# Mutations in a minibinder against bacterial peptidase M16

Target, bacterial peptidase M16: MMQKRLWLMGLGTALALQPAAAQTKKAPTPKPKTVVATKPAATGAKLVETVVRKPGALTIPYSKYVLPNGLTVIVTEDHSDPLVHVDVTYHVGSAREQIGKSGFAHFFEHMMFQGSDHVGDQQHFKLVTAAGGTLNGSTNQDRTNYYETVPSNQVETAMWLEADRMGFLLDAVSQKKFEIQRSTVKNERGQNYDNRPYGLASEYVAKTLYPYGHPYSWLTIGYLKDLDASNVNDLKNFFLRWYGPNNATLTVGGDVKTADVIKYAEKYFGPIKRGPPCKANTCPRPC

Starting design, an 88-residue minibinder: GRERERERRREIFEYISDLRLMIYALRMSIRRIERYSDEELDFRMEAFEQFRRWKERLGVKRYDDEEFEELYERYRRAFERVRRLRRR

Computed backbone of the complex, before any changes:
Amino acid sequence: MMQKRLWLMGLGTALALQPAAAQTKKAPTPKPKTVVATKPAATGAKLVETVVRKPGALTIPYSKYVLPNGLTVIVTEDHSDPLVHVDVTYHVGSAREQIGKSGFAHFFEHMMFQGSDHVGDQQHFKLVTAAGGTLNGSTNQDRTNYYETVPSNQVETAMWLEADRMGFLLDAVSQKKFEIQRSTVKNERGQNYDNRPYGLASEYVAKTLYPYGHPYSWLTIGYLKDLDASNVNDLKNFFLRWYGPNNATLTVGGDVKTADVIKYAEKYFGPIKRGPPCKANTCPRPC
Amino acid sequence: GRERERERRREIFEYISDLRLMIYALRMSIRRIERYSDEELDFRMEAFEQFRRWKERLGVKRYDDEEFEELYERYRRAFERVRRLRRR
């Protein structure tokens, strides 16, 4: 089982799958870290790591903060172009789902584009595009993320939109939206899996490689029977369980000042209520 | 025991938190590689390689790192190409 080898270092089996034999020629290294102590931000956010560019630095420079609600905020300044990338990654994917309830992480990805009481249907996309930016999202077994690239004068807008999604989208989830998006996900499964030549091969491989009930035994798209049996409360409970700020990382890179990003993070994400703690051994190695 | 497992879980959480930063940095680096100085090229190549080795040491294959590996290999090939051209 591939995940069960996470704490085994340097085993040739994993390295052999990716011609990683050249990587075994190098001595194992600890996490690259050249922390230079700085004062914590005044209120709310706590500085937990700073990596600066200096001789011997082993990683890209950044500052890392944690808000009182548990949100991790990573900032890397790059003023070469007047662009900013904003990414919210939730440490949740299909591997967090329960037997009989597959597909919820991907299903919620669809819901994330439907709008809140503050940002109507399609308005997130329209606001980003009108600002001159682009956006997307993705779901896999272990994480779901949403991101924008915008001109640097629009970083506050991008951050507000992601905070609105995190904190307030659930209040706008209705039975009607749920039913429409369930149909959309079922159609997507049809187009991309059921109705394509060899489209079920990946599902068959997952079921064969992993025991029944193992979180990697089902695909991110979910089983049709699970989608049909689902209800809006199940979807809402999945969101409440996994999509809290304490299970998310906000990454901002580009033409920004770190102090401004932290100010916006405190303003827009800070009010969002902390979610339940992540249980280490009740699901695939979350974090 | 339990202490080593807690430390490993913490380290994996740190890796996942940093992964999006490294993917962003790789994407930007590929776009701008021809504008970097030799010093910046070498710094970024070393930083990405160290992050890749950190991932390998942790054994976290179950996390989606296909994007990182693809971008890392694209950067490495572009790096070699740019350095070859500059040594003429």
């Amino acid at each position: 089982m591939m995940q069960k080898r996470l704490w085994l270092m340097g085993l040739g089996t994993a390295l052999a799958l990716q011609p990683a034999a050249a990587q075994t020629k190098k001595a194992p290294t600890p996490k690259p870290k050249t922390v230079v102590a700085t004062k914590p931000a005044a209120t709310g956010a706590k500085l937990v790591e700073t990596v600066v560019r200096k001789p011997g630095a082993l990683t890209i420079p950044y500052s890392k903060y944690v808000l009182p609600n548990g949100l991790t905020v990573i900032v890397t300044e790059d003023h070469s172009d007047p662009l900013v990338h904003v990414d919210v990654t939730y440490h949740v994917g299909s591997a967090r789902e329960q037997i009989g309830k597959s597909g919820f992480a991907h299903f919620f990805e669809h819901m994330m584009f439907q709008g809140s009481d503050h940002v109507g249907d399609q308005q997130h996309f329209k606001l980003v595009t009108a600002a001159g930016g682009t956006l997307n999202g993705s779901t896999n077994q272990d994480r779901t993320n949403y991101y924008e690239t915008v001109p640097s004068n629009q970083v506050e807008t991008a951050m507000w939109l992601e905070a609105d999604r995190m904190g307030f989208l659930l209040d706008a989830v209705s039975q009607k939206k749920f039913e429409i998006q369930r149909s959309t996900v079922k159609n997507e499964r049809g187009q991309n899996y059921d109705n394509r030549p060899y489209g079920l091969a990946s599902e068959y491989v997952a079921k064969t490689l992993y025991p029944y009930g193992h979180p990697y035994s089902w695909l991110t798209i979910g089983y049709l029977k699970d989608l049909d049996a689902s209800n809006v409360n199940d979807l809402k409970n999945f969101f409440l369980r996994w999509y809290g700020p304490n299970n998310a990382t906000l990454t901002v890179g580009g033409d920004v000042k770190t102090a401004d990003v932290i100010k916006y993070a405190e303003k827009y994400f800070g009010p969002i209520k902390r979610g339940p703690p992540c249980k280490a051994n009740t699901c695939p190695r979350p974090c | 025991g339990r202490e080593r497992e807690r430390e490993r879980r913490r380290e994996i959480f740190e890796y996942i938190s940093d992964l999006r930063l490294m993917i962003y940095a790789l994407r930007m680096s590929i776009r701008r590689i021809e504008r970097y100085s030799d010093e910046e090229l070498d710094f970024r190549m070393e930083a990405f390689e160290q992050f890749r080795r950190w991932k390998e040491r942790l054994g976290v294959k179950r996390y989606d790192d296909e994007e990182f590996e693809e971008l890392y290999e694209r950067y490495r090939r572009a790096f070699e190409r740019v350095r070859r051209l500059r040594r003429r």

The site centered on target strands carrying Tyr62, Ile74, Thr76, His85 and Thr251, against which the binder's first helix laid Leu21 and Tyr24. Its second helix met the target loop running from Arg53 to Pro61, and the binder loop after that helix reached target Asn140, Arg143 and Pro284.

All structures and binding changes here came from computational predictions of each complex, and none was measured. Each candidate was made by mutating the running best, initially the starting design.

## Arg62Leu and Tyr63Glu

Predicted binding strength for the Arg62Leu and Tyr63Glu candidate was far lower than for the running best. In the binder loop after helix 2, Arg62 had rested against target Pro284, and Tyr63 had grazed target Asp142. A glutamate near that aspartate may have been repelled, but the candidate could not be placed reliably, and neither mutation was tested alone.

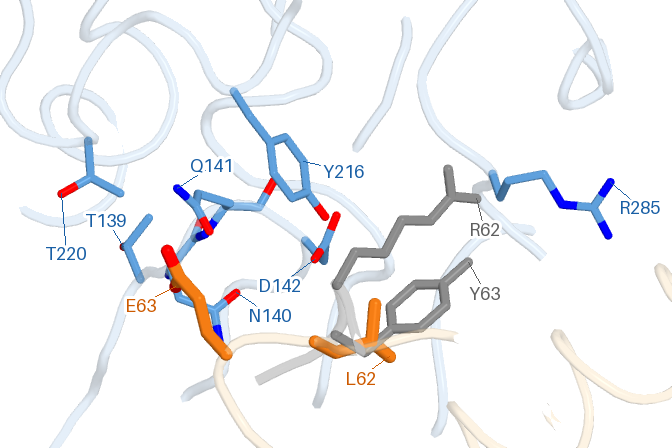
Arg62Leu and Tyr63Glu overlaid on the earlier pose, with old side chains in gray, new ones in orange, and target residues including Asn140, Asp142 and Arg285 in blue. Each close-up shows one of several predicted models, with close polar atoms joined by dashes; some don't hold up in repeat predictions, and the text doesn't count them.

## Tyr63Pro

Binding was modelled for Tyr63Pro, which hurt it severely. Binder Tyr63 had made only marginal contact with target Asp142, yet the candidate had no dependable binding mode. Proline restricts the backbone and may have distorted the loop, although loss of the aromatic ring could also account for both results at this position.

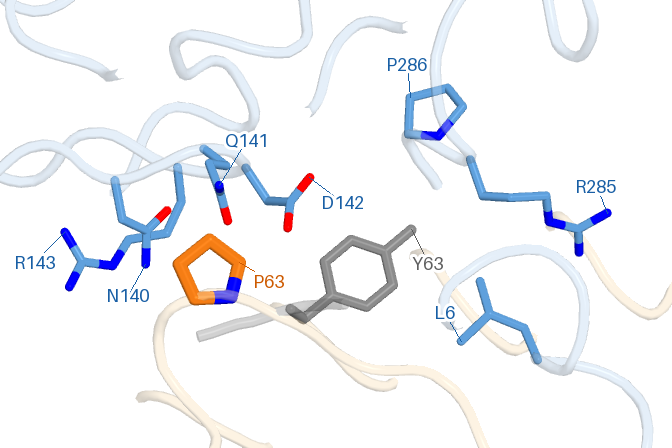
Tyr63Pro overlaid on the earlier pose, near target Asn140, Asp142 and Arg143.

## Phe43Arg and Gly59Glu

With Phe43Arg and Gly59Glu adopted, the target was expected to be held more weakly. Phe43, on binder helix 2, had lain against target Arg53, Ala57 and Pro61, whereas arginine met only Thr59. A positive charge plausibly suited the surroundings of target Arg53 less well than a ring did. Binder loop position 59 had no lasting contact in either form. The binder also shifted, gaining a salt bridge from its Arg31 to target Asp81 but losing the one from its Glu40 to target Arg53.

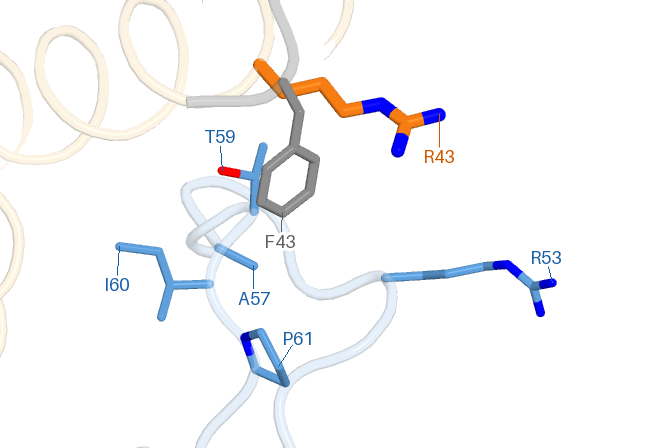
Phe43Arg with target Arg53, Ala57, Thr59 and Pro61.

## Leu21Tyr

In our computational screen, Leu21Tyr was predicted to weaken binding greatly. Leu21, on binder helix 1, had nestled among target Tyr62, Ile74, Thr76 and Thr251. With tyrosine there, no reliable arrangement emerged. The larger, rigid ring and its hydroxyl probably did not fit a largely nonpolar patch that had accommodated leucine.

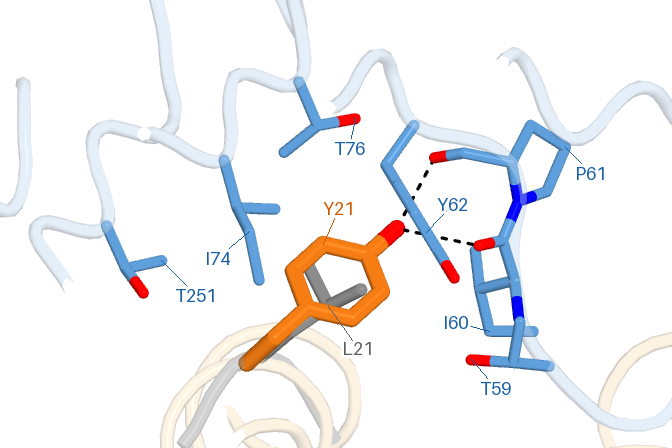
Leu21Tyr with target Tyr62, Ile74, Thr76 and Thr251.

## Arg9Glu

For Arg9Glu, the predicted consequence was that binding improved. Arg9, early in binder helix 1, had made no consistent contact, whereas glutamate settled against target Ala280 as the pose shifted. Target Arg285 lay nearby, so reversing the charge may have turned repulsion into attraction. This candidate became the running best.

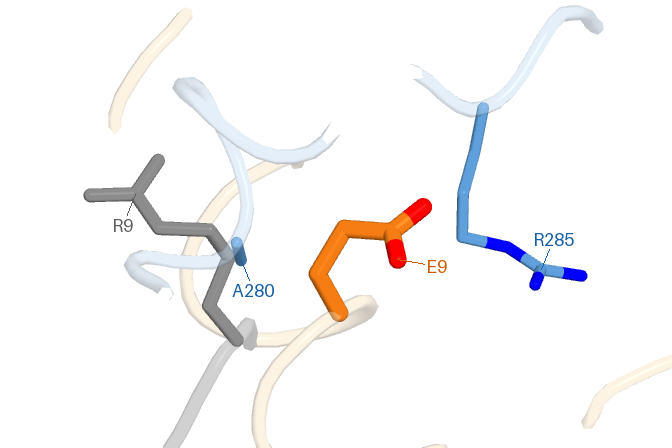
Arg9Glu with target Ala280 and Arg285.

## Glu14Tyr and Arg35Met

In simulations of the complex, the Glu14Tyr and Arg35Met candidate was predicted to bind far less favorably than the running best. On binder helix 1, Glu14 had brushed target Lys64, and Arg35 had just reached target Asp81. Each mutation removed a charge opposite to that of its target neighbor, which may have cost attraction. The resulting pose was too uncertain to interpret.

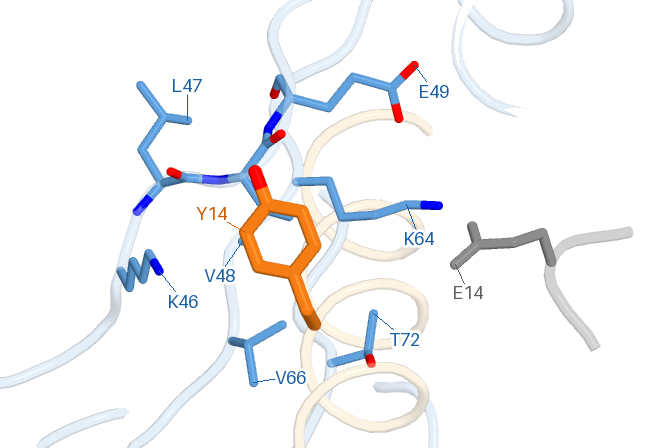
Glu14Tyr overlaid on the earlier pose, near target Glu49, Lys64 and Val66.

## Ser17Asn and Asp64Asn

Computed binding strength for the Ser17Asn and Asp64Asn candidate fell far below that of the running best. Ser17, on binder helix 1, had sat against target Thr249 and hydrogen-bonded to it, while binder loop residue Asp64 had only skimmed target Asn140. No trustworthy pose was obtained. Asparagine may have been too bulky at position 17, or the lost charge at 64 may have mattered near target Arg143.

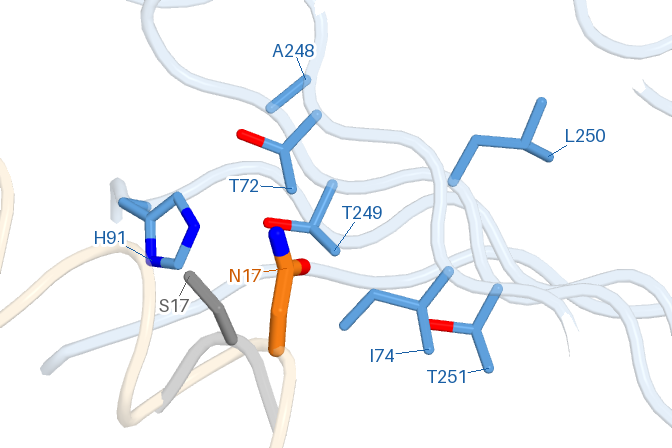
Ser17Asn overlaid on the earlier pose, near target His91, Thr249 and Thr251.

## Ala47Ile

Binding was computed for Ala47Ile, which harmed it substantially. Ala47, on binder helix 2, had fitted against target Thr59 and Ile60. Isoleucine kept both and also reached target Leu58, but the binder moved and its Ala25 lost contact with target Ile60. The branched side chain probably acted as a wedge where alanine had allowed a close approach.

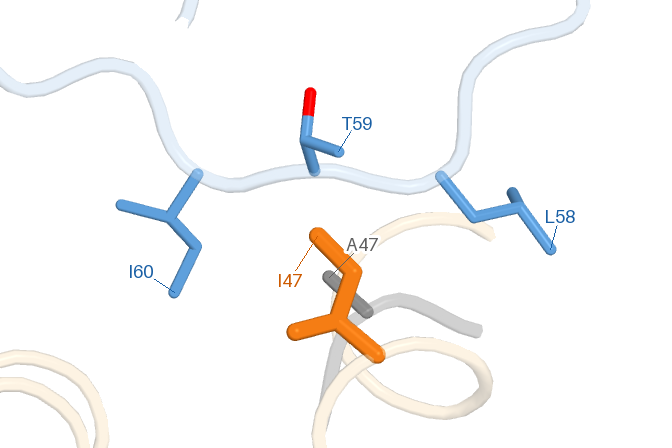
Ala47Ile with target Leu58, Thr59 and Ile60.

## Glu11Val and Arg32Tyr

Had Glu11Val and Arg32Tyr been adopted, the predicted hold on the target would have been much weaker. Arg32, on binder helix 1, had hydrogen-bonded to target Ser80 and formed a salt bridge with target Asp81. Tyrosine kept neither interaction. The binder took a different pose, in which its previously unengaged position 11 met target Tyr198. Losing the charge that faced the acidic loop was a plausible cause, though Arg32Tyr was not tested alone.

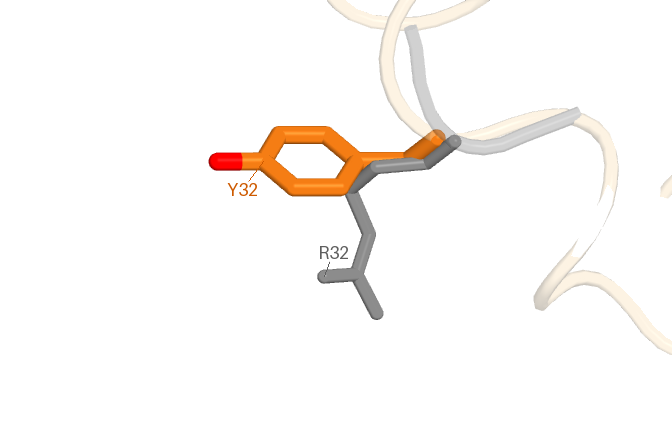
Arg32Tyr, with the earlier binder overlaid on the new pose.

## Arg35Lys and Asp65Trp

In the computational screen, Arg35Lys with Asp65Trp was predicted to strengthen binding. Binder Arg35 had been in faint contact with target Asp81, and lysine found no regular partner. Position 65, on binder helix 3, had no stable contact as either aspartate or tryptophan. The pose shifted, but the contacts did not explain the gain. Both mutations entered the running best.

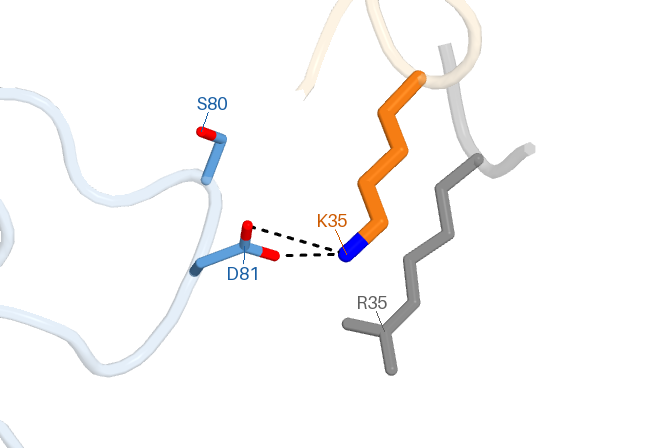
Arg35Lys with target Ser80 and Asp81.

## Arg6Glu and Lys35Arg

For Arg6Glu with Lys35Arg, the computed result was improved binding. In a shifted pose, the restored binder Arg35 formed a salt bridge with target Asp81, which lysine had not done. Position 6, on binder helix 1, made no persistent contact before or after, although its charge reversal could have acted at a distance. Either mutation may have contributed, and both were carried forward alongside Glu9 and Trp65.

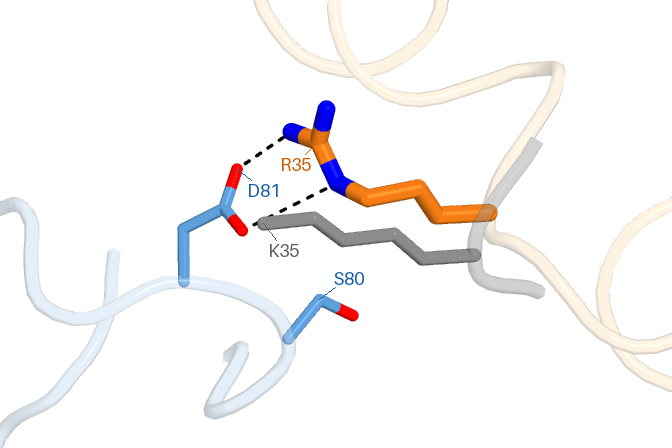
Lys35Arg with target Ser80 and Asp81.

## Leu21Met and Met22Val

In the simulated complex, the Leu21Met and Met22Val candidate was predicted to bind less favorably than the running best. Methionine at binder position 21 stayed on target Tyr62, Ile74 and Thr76, exchanging Ile60 for Thr251. Binder Met22 had also leaned on target Ile60, but the shorter valine scarcely reached Thr59. Poorer coverage of target Ile60 by helix 1 may explain the decline, even though a shift brought binder Phe48 onto it and paired binder Asp18 with target Lys64.

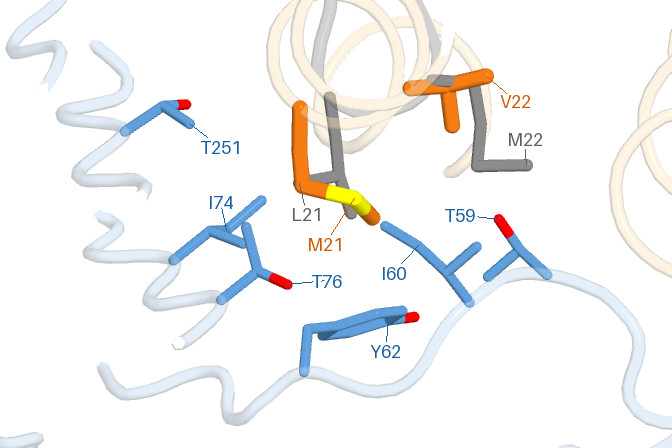
Leu21Met and Met22Val with target Thr59, Ile60, Tyr62, Ile74 and Thr251.

## Phe13Thr

Predicted binding strength for Phe13Thr was much lower than for the running best. Phe13, on binder helix 1, had covered target His91, Asn247 and Ala248, while threonine maintained no contact. The binder shifted, separating its Glu9 from target Arg96 and bringing its Glu14 and Asp18 near the similarly charged target Glu49. The ring probably helped hold this helix in register.

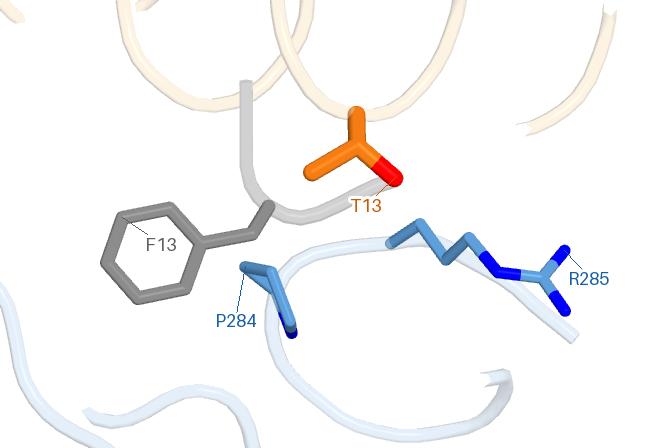
Phe13Thr near target Pro284 and Arg285, with the earlier binder overlaid on the new pose.

## Phe13Gln

Binding was modelled for Phe13Gln, which weakened it sharply. Glutamine also lost the packing against target His91, Asn247 and Ala248, and the binder adopted a different pose. Since neither a short nor a longer polar side chain could stand in for phenylalanine, this position appeared to need a broad nonpolar surface.

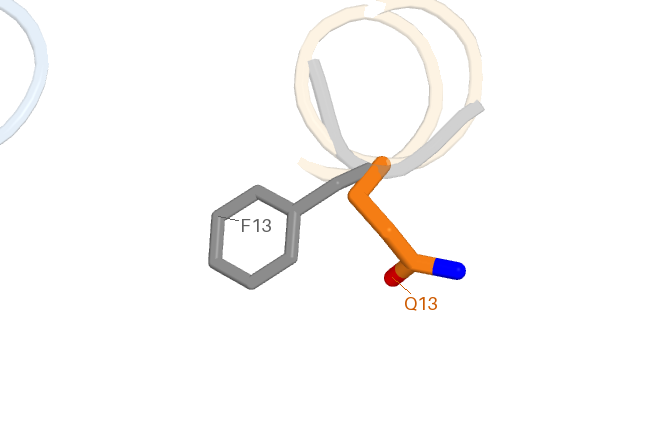
Phe13Gln, with the earlier binder overlaid on the new pose.

## Arg44Ser and Arg62Gly

With Arg44Ser and Arg62Gly in place, the target was expected to be held far more weakly. Arg44, on binder helix 2, had formed a salt bridge with target Asp78. Binder Arg62 had hydrogen-bonded to the backbone of target Pro286 and rested on Cys287. The candidate's placement was uncertain, but both replacements were presumably too short to preserve these interactions, and glycine may also have loosened the loop.

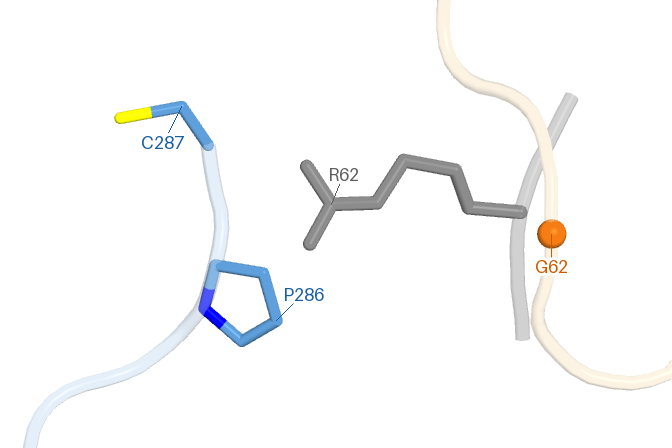
Arg62Gly overlaid on the earlier pose, near target Pro286 and Cys287.

## Asp18Asn and Leu58Met

In our screen, Asp18Asn with Leu58Met was predicted to weaken binding. Asp18, on binder helix 1, had formed a salt bridge with target Lys31, whereas neutral asparagine only grazed target Tyr62. Position 58, on binder helix 2, had no sustained contact in either form. The lost charge pair was the simplest explanation, although binder Met22 also left target Ile60 and the mutations were not tested separately.

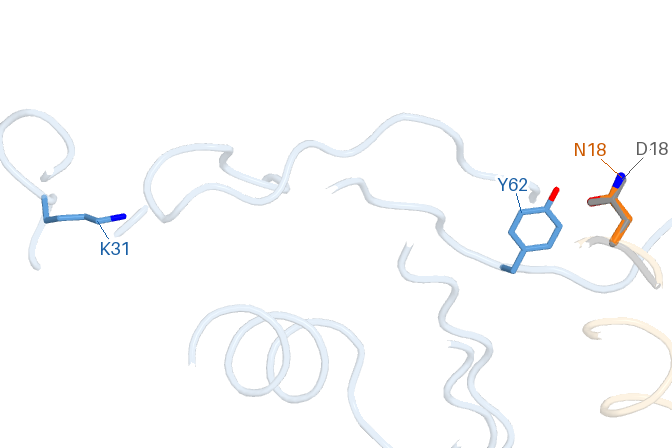
Asp18Asn with target Lys31 and Tyr62.

## The resulting design: Arg6Glu, Arg9Glu and Asp65Trp

The best design overall carried Arg6Glu, Arg9Glu and Asp65Trp, with position 35 back at arginine. It was predicted to bind far better than the starting design, and its interface was modelled with confidence.

Its sequence: GREREEEREREIFEYISDLRLMIYALRMSIRRIERYSDEELDFRMEAFEQFRRWKERLGVKRYDWEEFEELYERYRRAFERVRRLRRR

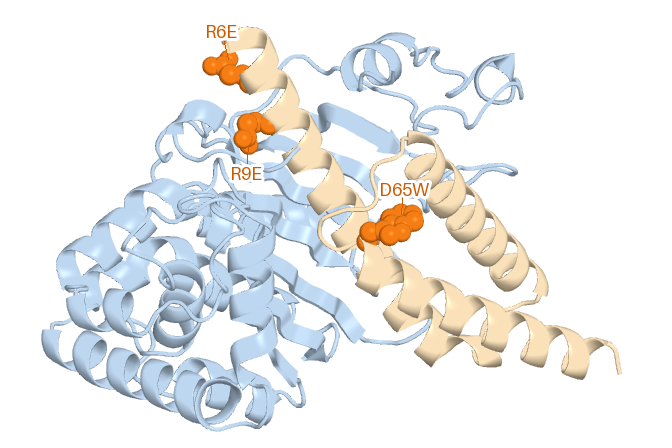
The whole complex, with the target in pale blue, the binder in pale orange, and the side chains that differ from the start as orange spheres.

## What the predictions favored

The predictions favored a first helix with nonpolar side chains on and beside the target's strands. Binder Phe13 supplied a ring against target His91, Asn247 and Ala248, while binder Leu21 fitted target Ile60, Tyr62, Ile74 and Thr76. Binder Met22 added packing on target Ile60, and the small binder Ser17 hydrogen-bonded to target Thr249. Binder Tyr24, never varied, bonded to the backbone of target Gly253 and Gly254. On helix 2, an aromatic residue at 43 and a small one at 47 appeared to suit the adjacent target loop.

Around this core, the favored design matched the target's charges. Binder Glu9 paired with target Arg96 and Arg285, binder Asp18 with target Lys31, and binder Glu40 with target Arg53. Binder Arg32, Arg35 and Arg44 engaged the acidic target loop bearing Asp78 and Asp81, and binder Asp64 paired with target Arg143.

Single mutations argued against polar residues at binder position 13, tyrosine at 21, added bulk at 47 and proline at 63. The predictions also disfavored replacing binder Arg62 or removing complementary charges, though that evidence came only from paired mutations.